Mutating a nanobody against a cofactor biosynthesis domain

The nanobody in this tutorial covers a patch where a proline-containing loop runs into a short helix, beside strands that carry both charged and hydrophobic side chains. The patch belongs to a dinitrogenase iron-molybdenum cofactor biosynthesis domain-containing protein from Rhodospirillales.

Target sequence: MRIAVSSNDGKQLCGHAGQARHWLIFEGEMGGRASQIDRLELAPQNVFHHHKDANGPHPLESVQALISKSAGEGFLRRMAKKGIDAKLTTERNAQKAADDYLAGRLKPPPVPGLMSLFCKLRDMFSEH

Starting nanobody: EVQLVESGGGLVQAGGSLRLSCVASGITISNNLHAWYRQPPGNERDWVATINVRGTDYADSVKGRFTVSRDNAKNTLYLQMNSLEPEDTATYYCWDGWKQIWGQGTLVTVSS

Backbone model:
């Protein structure tokens, strides 16, 4: 299986998945180790935030999993519709994140998930 | 290192057929994401067809008329175009999604 990890420097994870240009591509099987097989720089029009499905396939749409430090709700929905397992993590090292994903022990989601819940509760209480 | 070379374009009458080829070097066609695009004169490049490990997909304007396929032994991607219309007139490009590389294009002109 192939796993894309957002990383500007080729070593550390970066956020925001929807705006990330630089991706490391790992290959491996569940329970095994991840091997980095490629490094992609998305053209500006292929950054997820700018890419529209009507314009054709996304360069990363064939990966099975995607890991980043952060992503918006719309990005996560889009990945789910494509059948891509999108994970958020506090792990800083891209290689370790890919290995931990295959081992089923990737560090838990970051605090922004809690902030999203707070925003939803605020909106619900302010709606009349 | 990686090159995509399209061929098979030309002049054809409406209702006719044409098969485009895209020969890859420096990359293997099989199991990778590939697509055909076209650029009509004076217009933007439009998506036409996709082939990947999960199958094929087509723009609504070409469904039922165009078929994308590949021959792994020849490392070649094909676009079979049937029932051609003047609106299909364009430069056709082969695209590799993994490397985000384009071919040089091959011109298809469909006369009425």
């Amino acid at each position: 299986m192939r796993i894309a990890v957002s990383s500007n420097d080729g070593k550390q994870l970066c956020g925001h998945a929807g705006q990330a240009r630089h991706w490391l591509i790992f290959e491996g099987e569940m329970g095994g180790r991840a091997s980095q097989i490629d490094r992609l720089e998305l053209a500006p029009q292929n950054v997820f935030h700018h890419h529209k499905d009507a314009n054709g396939p996304h360069p990363l749409e064939s990966v099975q999993a995607l890991i980043s430090k952060s992503a918006g709700e719309g990005f996560l929905r889009r990945m789910a519709k494509k059948g891509i397992d999108a994970k958020l993590t506090t792990e800083r090292n891209a290689q370790k994140a890919a290995d931990d994903y295959l081992a089923g022990r990737l560090k838990p989601p970051p605090v922004p998930g809690l902030m999203s819940l707070f925003c939803k509760l605020r909106d619900m209480f302010s709606e009349h | 290192e990686v090159q995509l070379v399209e061929s098979g374009g030309g002049l054809v009458q409406a209702g006719g057929s044409l098969r485009l080829s895209c020969v890859a070097s420096g990359i293997t066609i099989s199991n990778n994401l590939h697509a055909w695009y076209r650029q009509p004169p004076g217009n933007e490049r439009d998506w036409v067809a996709t082939i990947n490990v999960r199958g094929t997909d087509y723009a609504d304007s070409v469904k039922g008329r165009f078929t994308v396929s590949r021959d792994n032994a020849k490392n070649t991607l094909y676009l079979q175009m049937n029932s051609l219309e003047p609106e299909d007139t364009a430069t056709y490009y082969c695209w590799d999604g993994w490397k985000q590389i384009w071919g040089q294009g091959t011109l298809v002109t469909v006369s009425s």

All structures and outcomes here are computed by a structure prediction model rather than measured. Residues are numbered sequentially along each chain, with no antibody numbering scheme. Each round mutates the best design so far, called the reference, which at first is the starting nanobody.

Round 1 changes the binder's asparagine 32 to serine and glycine 97 to leucine. Asn32, in CDR1, only grazes the target's Arg2, and Gly97, in CDR3, grazes its Pro59. What follows from changing residues at the edge of contact?

Prediction: The modelled interface deteriorates, and the reference stays. The variant cannot be placed reliably on the target. Leucine may crowd the space glycine leaves open, but the two mutations cannot be judged separately.

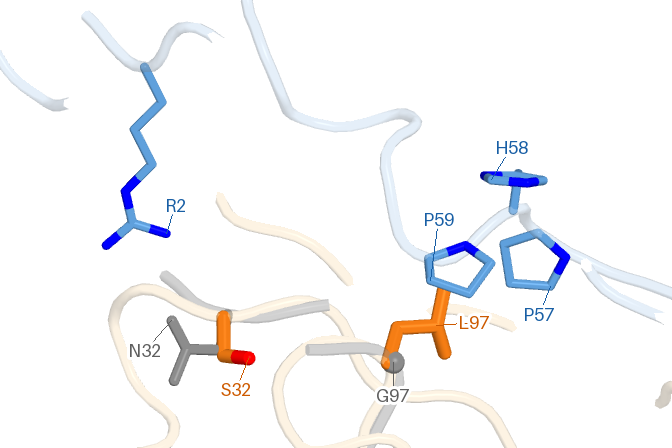
Glycine 97 to leucine and asparagine 32 to serine, overlaid on the reference pose near target Arg2, Pro57 and Pro59, with old side chains gray, new ones orange and target residues blue. Throughout, dashed lines are the polar contacts of just the one model drawn; the text goes by what most predictions agree on, which may be fewer bonds.

Round 2 changes serine 30 to lysine in CDR1 and aspartate 57 to lysine in CDR2. Neither original residue keeps in contact with the target. How does the model respond to the extra positive charge?

Prediction: The modelled interface improves, and this variant becomes the reference. Neither lysine makes a lasting contact, though the binder's Asn52 gains a hydrogen bond to target Glu61. The charge may suit the target's acidic residues from a distance, but the contacts do not establish why the pair helps.

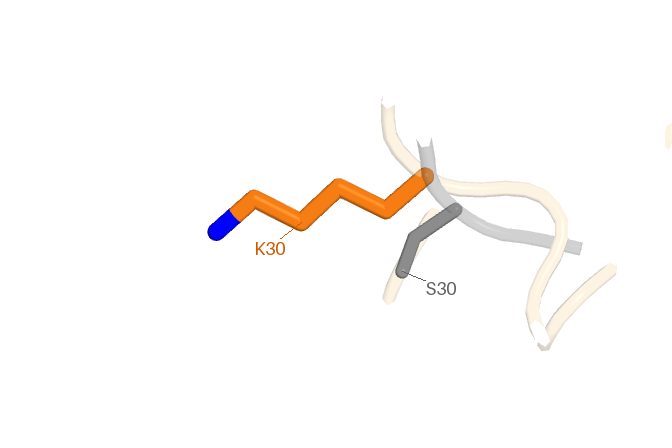
Serine 30 to lysine, with no target residue near enough to draw.

Round 3 changes leucine 33 to aspartate and tryptophan 98 to tyrosine. Leu33 rests against the target's Pro57, Pro59 and Glu61, while Trp98 lies on its Arg2 and Ile25 and hydrogen-bonds to Asp38. What do an acid and a smaller ring do here?

Prediction: A large deterioration of the modelled interface follows, with no dependable pose, so both mutations are dropped. Aspartate is plausibly a poor match for nonpolar proline rings and a neighbouring glutamate, though tyrosine may also contribute.

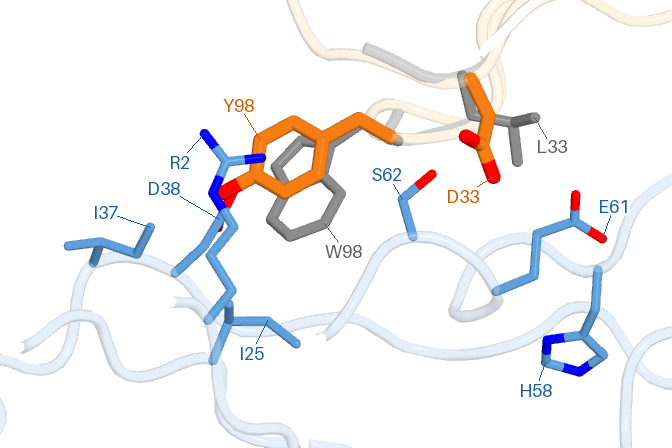
Tryptophan 98 to tyrosine and leucine 33 to aspartate, overlaid near target Arg2, Ile25, Asp38 and Glu61.

Round 4 changes lysine 99 to serine and glutamine 100 to asparagine, both in CDR3. Lys99 forms a salt bridge with target Asp38. Gln100 hydrogen-bonds to the target's Asn46 and the backbone of Glu41 and Ala43, and touches Pro59. How do shorter polar side chains compare?

Prediction: The modelled interface deteriorates sharply, leaving the reference in place. No trustworthy pose emerges. Serine cannot form a salt bridge and asparagine has less reach than glutamine, so either could loosen the hold on the target's strands.

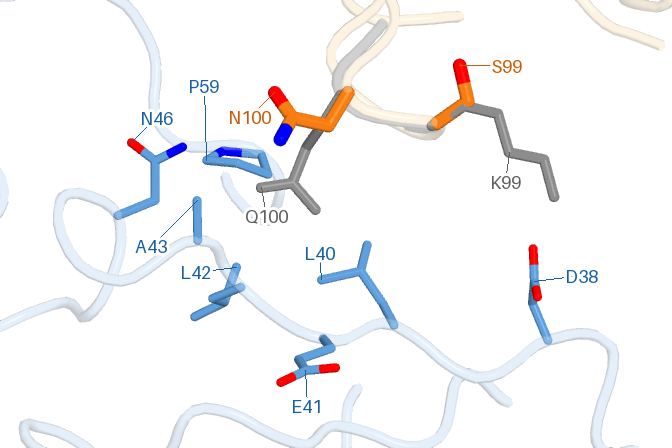
Glutamine 100 to asparagine and lysine 99 to serine, overlaid near target Asp38, Glu41, Asn46 and Pro59.

Round 5 changes asparagine 32 to tyrosine and alanine 35 to leucine. In the current reference, Asn32 hydrogen-bonds to target Arg2, and Ala35 sits against target Pro57. What does added bulk in CDR1 bring?

Prediction: Here the modelled interface deteriorates greatly, the binder's position becomes uncertain, and neither mutation is kept. Alanine's methyl group already reaches the proline, so leucine may not fit, although tyrosine's share is unknown.

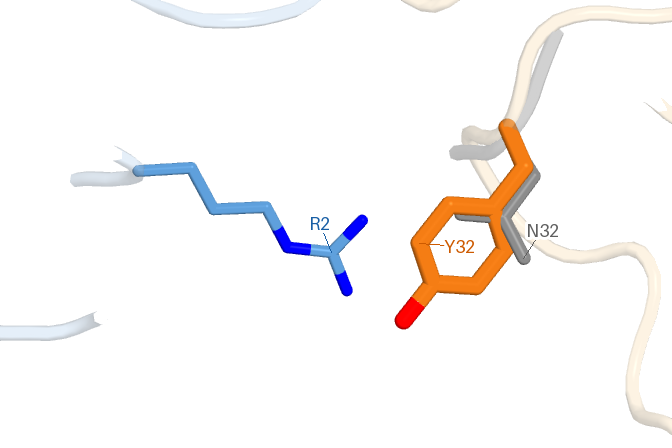
Asparagine 32 to tyrosine, overlaid near target Arg2.

Round 6 changes glycine 97 to serine and lysine 99 to asparagine. Gly97 brushes the target's Pro59, and Lys99 pairs with its Asp38. How does CDR3 fare with neutral polar residues at both positions?

Prediction: The modelled interface deteriorates markedly, and the reference holds. The model finds no convincing placement. Losing the salt bridge is a likely cause, as in round 4, but replacing glycine could also disturb the loop.

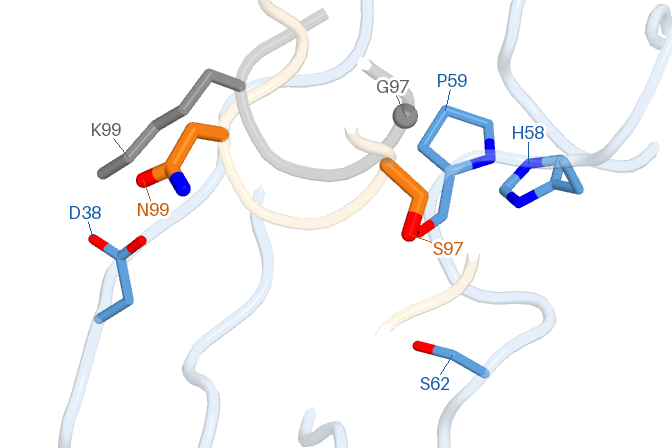
Glycine 97 to serine and lysine 99 to asparagine, with target Asp38, Pro59 and Ser62.

Round 7 changes only tryptophan 95 to serine. This CDR3 residue lies against the target's Pro57 and Pro59. What happens when a small hydroxyl side chain takes its place?

Prediction: The modelled interface deteriorates severely, no reliable pose remains, and tryptophan stays. Aromatic faces stack well against proline rings, and serine probably leaves a gap where that surface was.

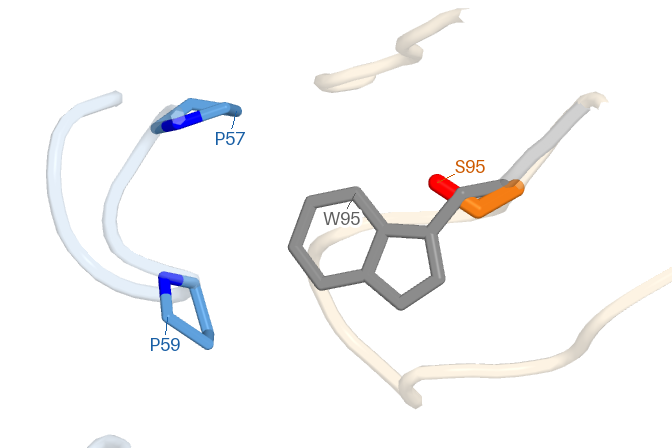
Tryptophan 95 to serine, overlaid near target Pro57 and Pro59.

Round 8 changes leucine 33 to isoleucine and asparagine 52 to isoleucine. Leu33 contacts the target's Pro57, Pro59 and Glu61, and Asn52, in CDR2, hydrogen-bonds to that same glutamate. What is the effect of these branched hydrophobic side chains?

Prediction: The modelled interface deteriorates, with the pose in doubt, and the variant is set aside. Isoleucine cannot supply Asn52's side-chain hydrogen bond, and at position 33 it branches closer to the backbone than leucine does. Either difference could matter.

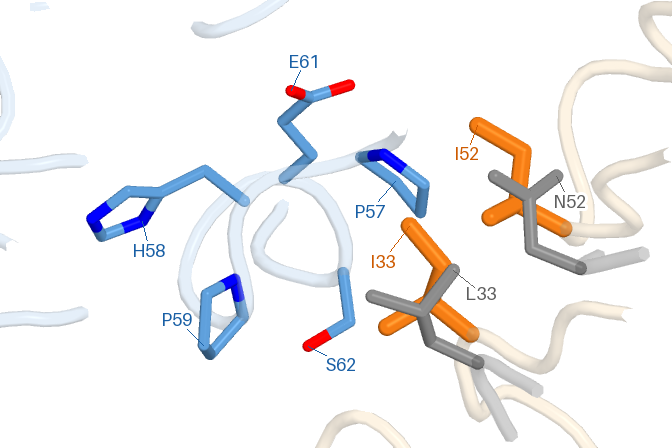
Leucine 33 to isoleucine and asparagine 52 to isoleucine, with target Pro57, Pro59 and Glu61.

Round 9 changes leucine 33 to lysine and glycine 97 to threonine. Leu33 meets the target's Glu61 as well as Pro57 and Pro59, and Gly97 skims Pro59. How does a positive charge fare in this mixed setting?

Prediction: The deterioration of the modelled interface is large, and the reference is unchanged. No credible pose is found. Burying a charge against the prolines may cost more than Glu61 could repay, and threonine may strain the loop.

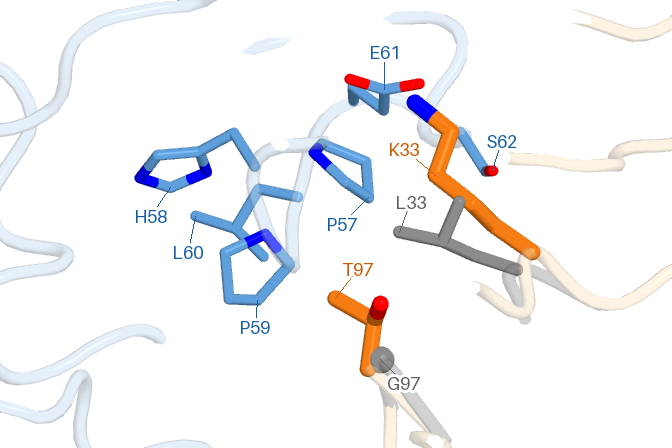
Leucine 33 to lysine and glycine 97 to threonine, overlaid near target Pro57, Pro59 and Glu61.

Round 10 changes glycine 97 to arginine alone. The glycine makes only glancing contact with target Pro59, close to the acidic Glu61. What does a long, basic side chain do from here?

Prediction: The modelled interface deteriorates steeply, the binder has no settled position, and glycine is retained. This time position 97 alone is responsible. It probably offers little room, or needs a backbone shape that glycine adopts most easily.

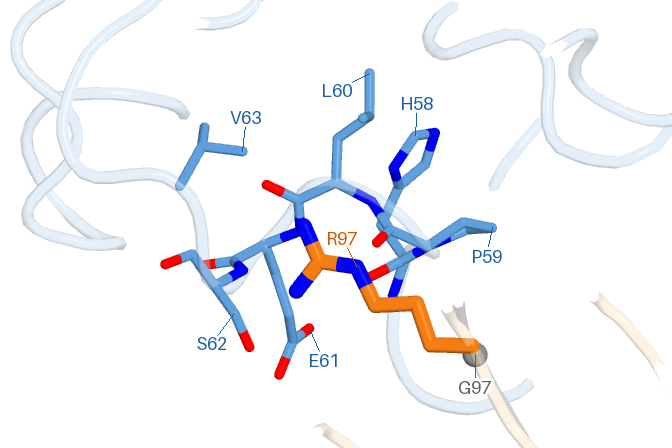
Glycine 97 to arginine, overlaid near target Pro59, Glu61 and Ser62.

Round 11 changes tryptophan 98 to leucine. Trp98 lies on the target's Arg2 and Ile25 and donates a hydrogen bond to Asp38. How does a smaller, purely nonpolar side chain compare?

Prediction: The modelled interface improves greatly, making this the new reference. Leu98 nestles against target Ile25 and Ser62. The binder's Leu33 now reaches Ser62 too, and its Arg54 touches target Gly83 and hydrogen-bonds to the backbone of Lys82. Meanwhile, hydrogen bonds disappear from binder Asn52 to target Glu61 and from binder Gln100 to target Ala43 and Asn46. A compact side chain probably lets the binder settle closer to the helix, a fit that seems to outweigh those bonds.

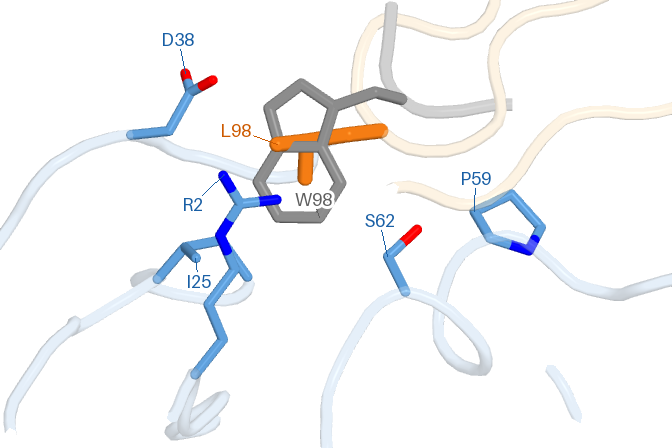
Tryptophan 98 to leucine, with target Arg2, Ile25, Asp38 and Ser62.

Round 12 changes threonine 50 to asparagine and glutamine 100 to serine. Thr50, in CDR2, touches target Pro57. Gln100 now lies along the target's Leu40 and Pro59 and hydrogen-bonds to the Glu41 backbone. What comes of these polar exchanges?

Prediction: The modelled interface deteriorates substantially, so the reference stands. Asn50 still touches Pro57, but Ser100 falls out of contact and the binder's Ala35 leaves Pro57. This suggests that position 100 needs glutamine's length, consistent with round 4, although neither round isolates it.

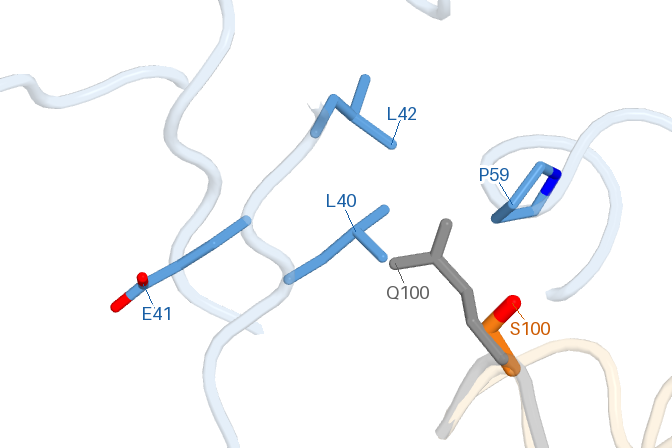
Glutamine 100 to serine, with target Leu40, Glu41 and Pro59.

Round 13 changes asparagine 32 to glutamine and alanine 35 to isoleucine. Asn32 hydrogen-bonds to the target's Arg2, and Ala35 meets its Pro57. How does the interface respond when each grows but keeps its chemical character?

Prediction: There is a large deterioration in the modelled interface, without a dependable pose, and both mutations are discarded. As in round 5, crowding at position 35 is plausible, but the simultaneous change at 32 leaves it unproven.

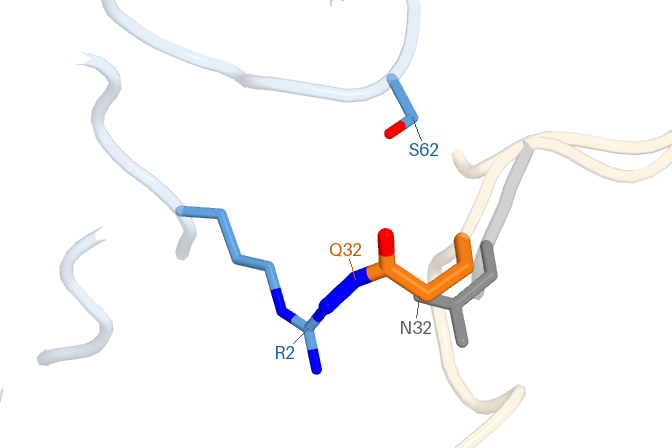
Asparagine 32 to glutamine, overlaid near target Arg2 and Ser62.

Round 14 changes leucine 33 to phenylalanine. Leu33 now spans the target's Pro57, Pro59, Glu61 and Ser62. What does an aromatic ring do beside the prolines?

Prediction: The modelled interface deteriorates heavily, and leucine stays. Phe33 touches target Pro57, His58 and Pro59 but misses Glu61 and Ser62. Although the binder's Asn52 gains contact with Ser62, its Ala35 and Trp95 lose Pro57 and its Arg54 loses Gly83. The ring appears to displace its neighbours, suggesting that shape matters here as well as hydrophobicity.

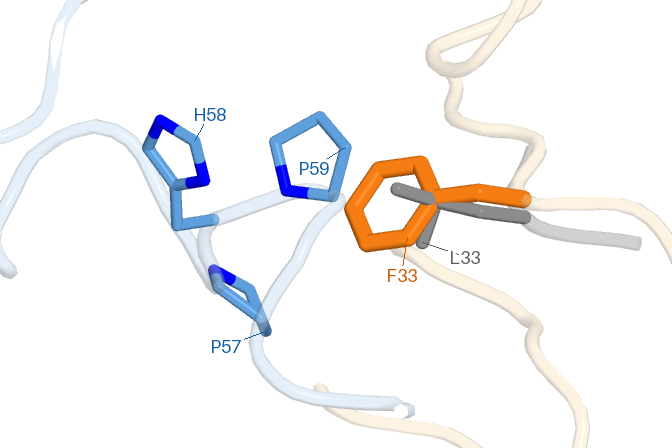
Leucine 33 to phenylalanine, with the old binder laid onto the new pose, near target Pro57, His58 and Pro59.

Round 15 changes asparagine 32 to lysine and arginine 54 to serine. Asn32 hydrogen-bonds to target Arg2. Arg54, in CDR2, hydrogen-bonds to the backbone of the target's Glu61 and Lys82 and touches Gly83. What results when a positive charge moves from one loop to another?

Prediction: The modelled interface improves, and both mutations enter the reference. Lys32 only skims Arg2, and Ser54 makes no lasting contact. Instead, the backbone of binder Asn31 hydrogen-bonds to Arg2, and binder Asn52 bonds to the Glu61 backbone. Neighbouring residues seem to take over the polar contacts, but neither mutation can be credited alone.

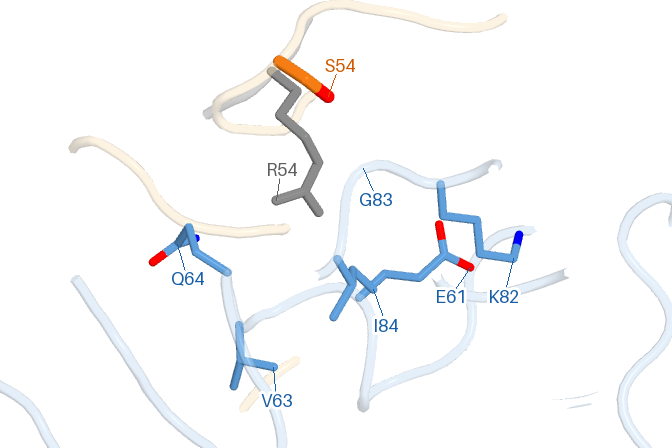
Arginine 54 to serine, with target Glu61, Lys82 and Gly83.

Round 16 changes valine 53 to leucine and glycine 97 to leucine. Val53, in CDR2, lightly touches the target's Arg2 and Gln64, while Gly97 brushes its Leu40, Pro59 and Ser62. What do larger hydrophobic side chains make of these light contacts?

Prediction: The modelled interface deteriorates by a wide margin, and the reference is kept. Leu53 stays clear of the target. Leu97 reaches Pro57 and Pro59, but the binder's Leu33 and Ala35 lose Pro57, and its framework Trp47 loses target Asn55. Leu97 probably competes for space its neighbours already fill.

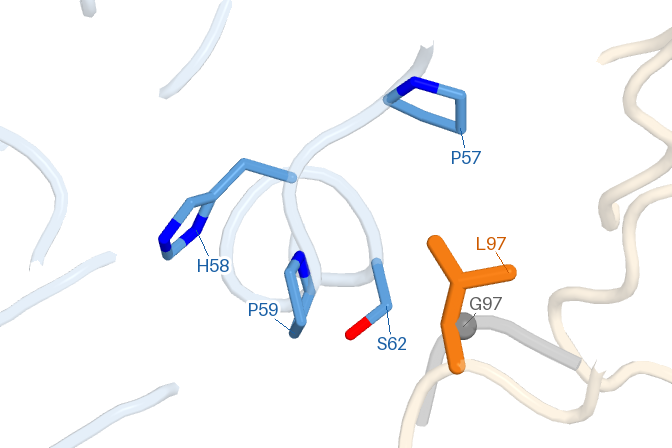
Glycine 97 to leucine, with target Pro57, His58, Pro59 and Ser62.

The best design overall comes from round 15. It carries serine 30 to lysine, asparagine 32 to lysine, arginine 54 to serine, aspartate 57 to lysine and tryptophan 98 to leucine. Its modelled interface is confidently placed and much improved over the start.

Final nanobody: EVQLVESGGGLVQAGGSLRLSCVASGITIKNKLHAWYRQPPGNERDWVATINVSGTKYADSVKGRFTVSRDNAKNTLYLQMNSLEPEDTATYYCWDGLKQIWGQGTLVTVSS

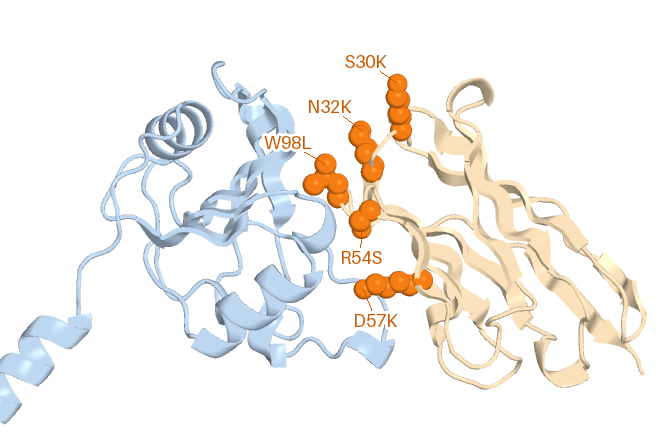
The whole final complex, with the target pale blue, the binder pale orange and side chains that differ from the start as orange spheres.

The predictions favor a close, largely nonpolar cradle around the target's Pro57 and Pro59, built from the binder's Leu33, Ala35, Trp47, Thr50 and Trp95. Single mutations support the large aromatic at 95, leucine over phenylalanine at 33, and leucine over tryptophan at 98, where the binder meets target Ile25 and Ser62. Every variant replacing Gly97 fared worse.

Around this core, paired mutations suggest keeping a positive side chain at binder position 99 for target Asp38, and glutamine at 100 to reach Leu40 and the Glu41 backbone. The binder's Asn31 and Asn52 add hydrogen bonds to Arg2 and Glu61 at the rim. Lysines are tolerated at the periphery, although binder Lys57 ends up near the like charge of target Lys82. The changes to avoid, on these predictions, are extra bulk at 33, 97 and probably 35, charge at 33, and shorter side chains at 95, 99 and 100.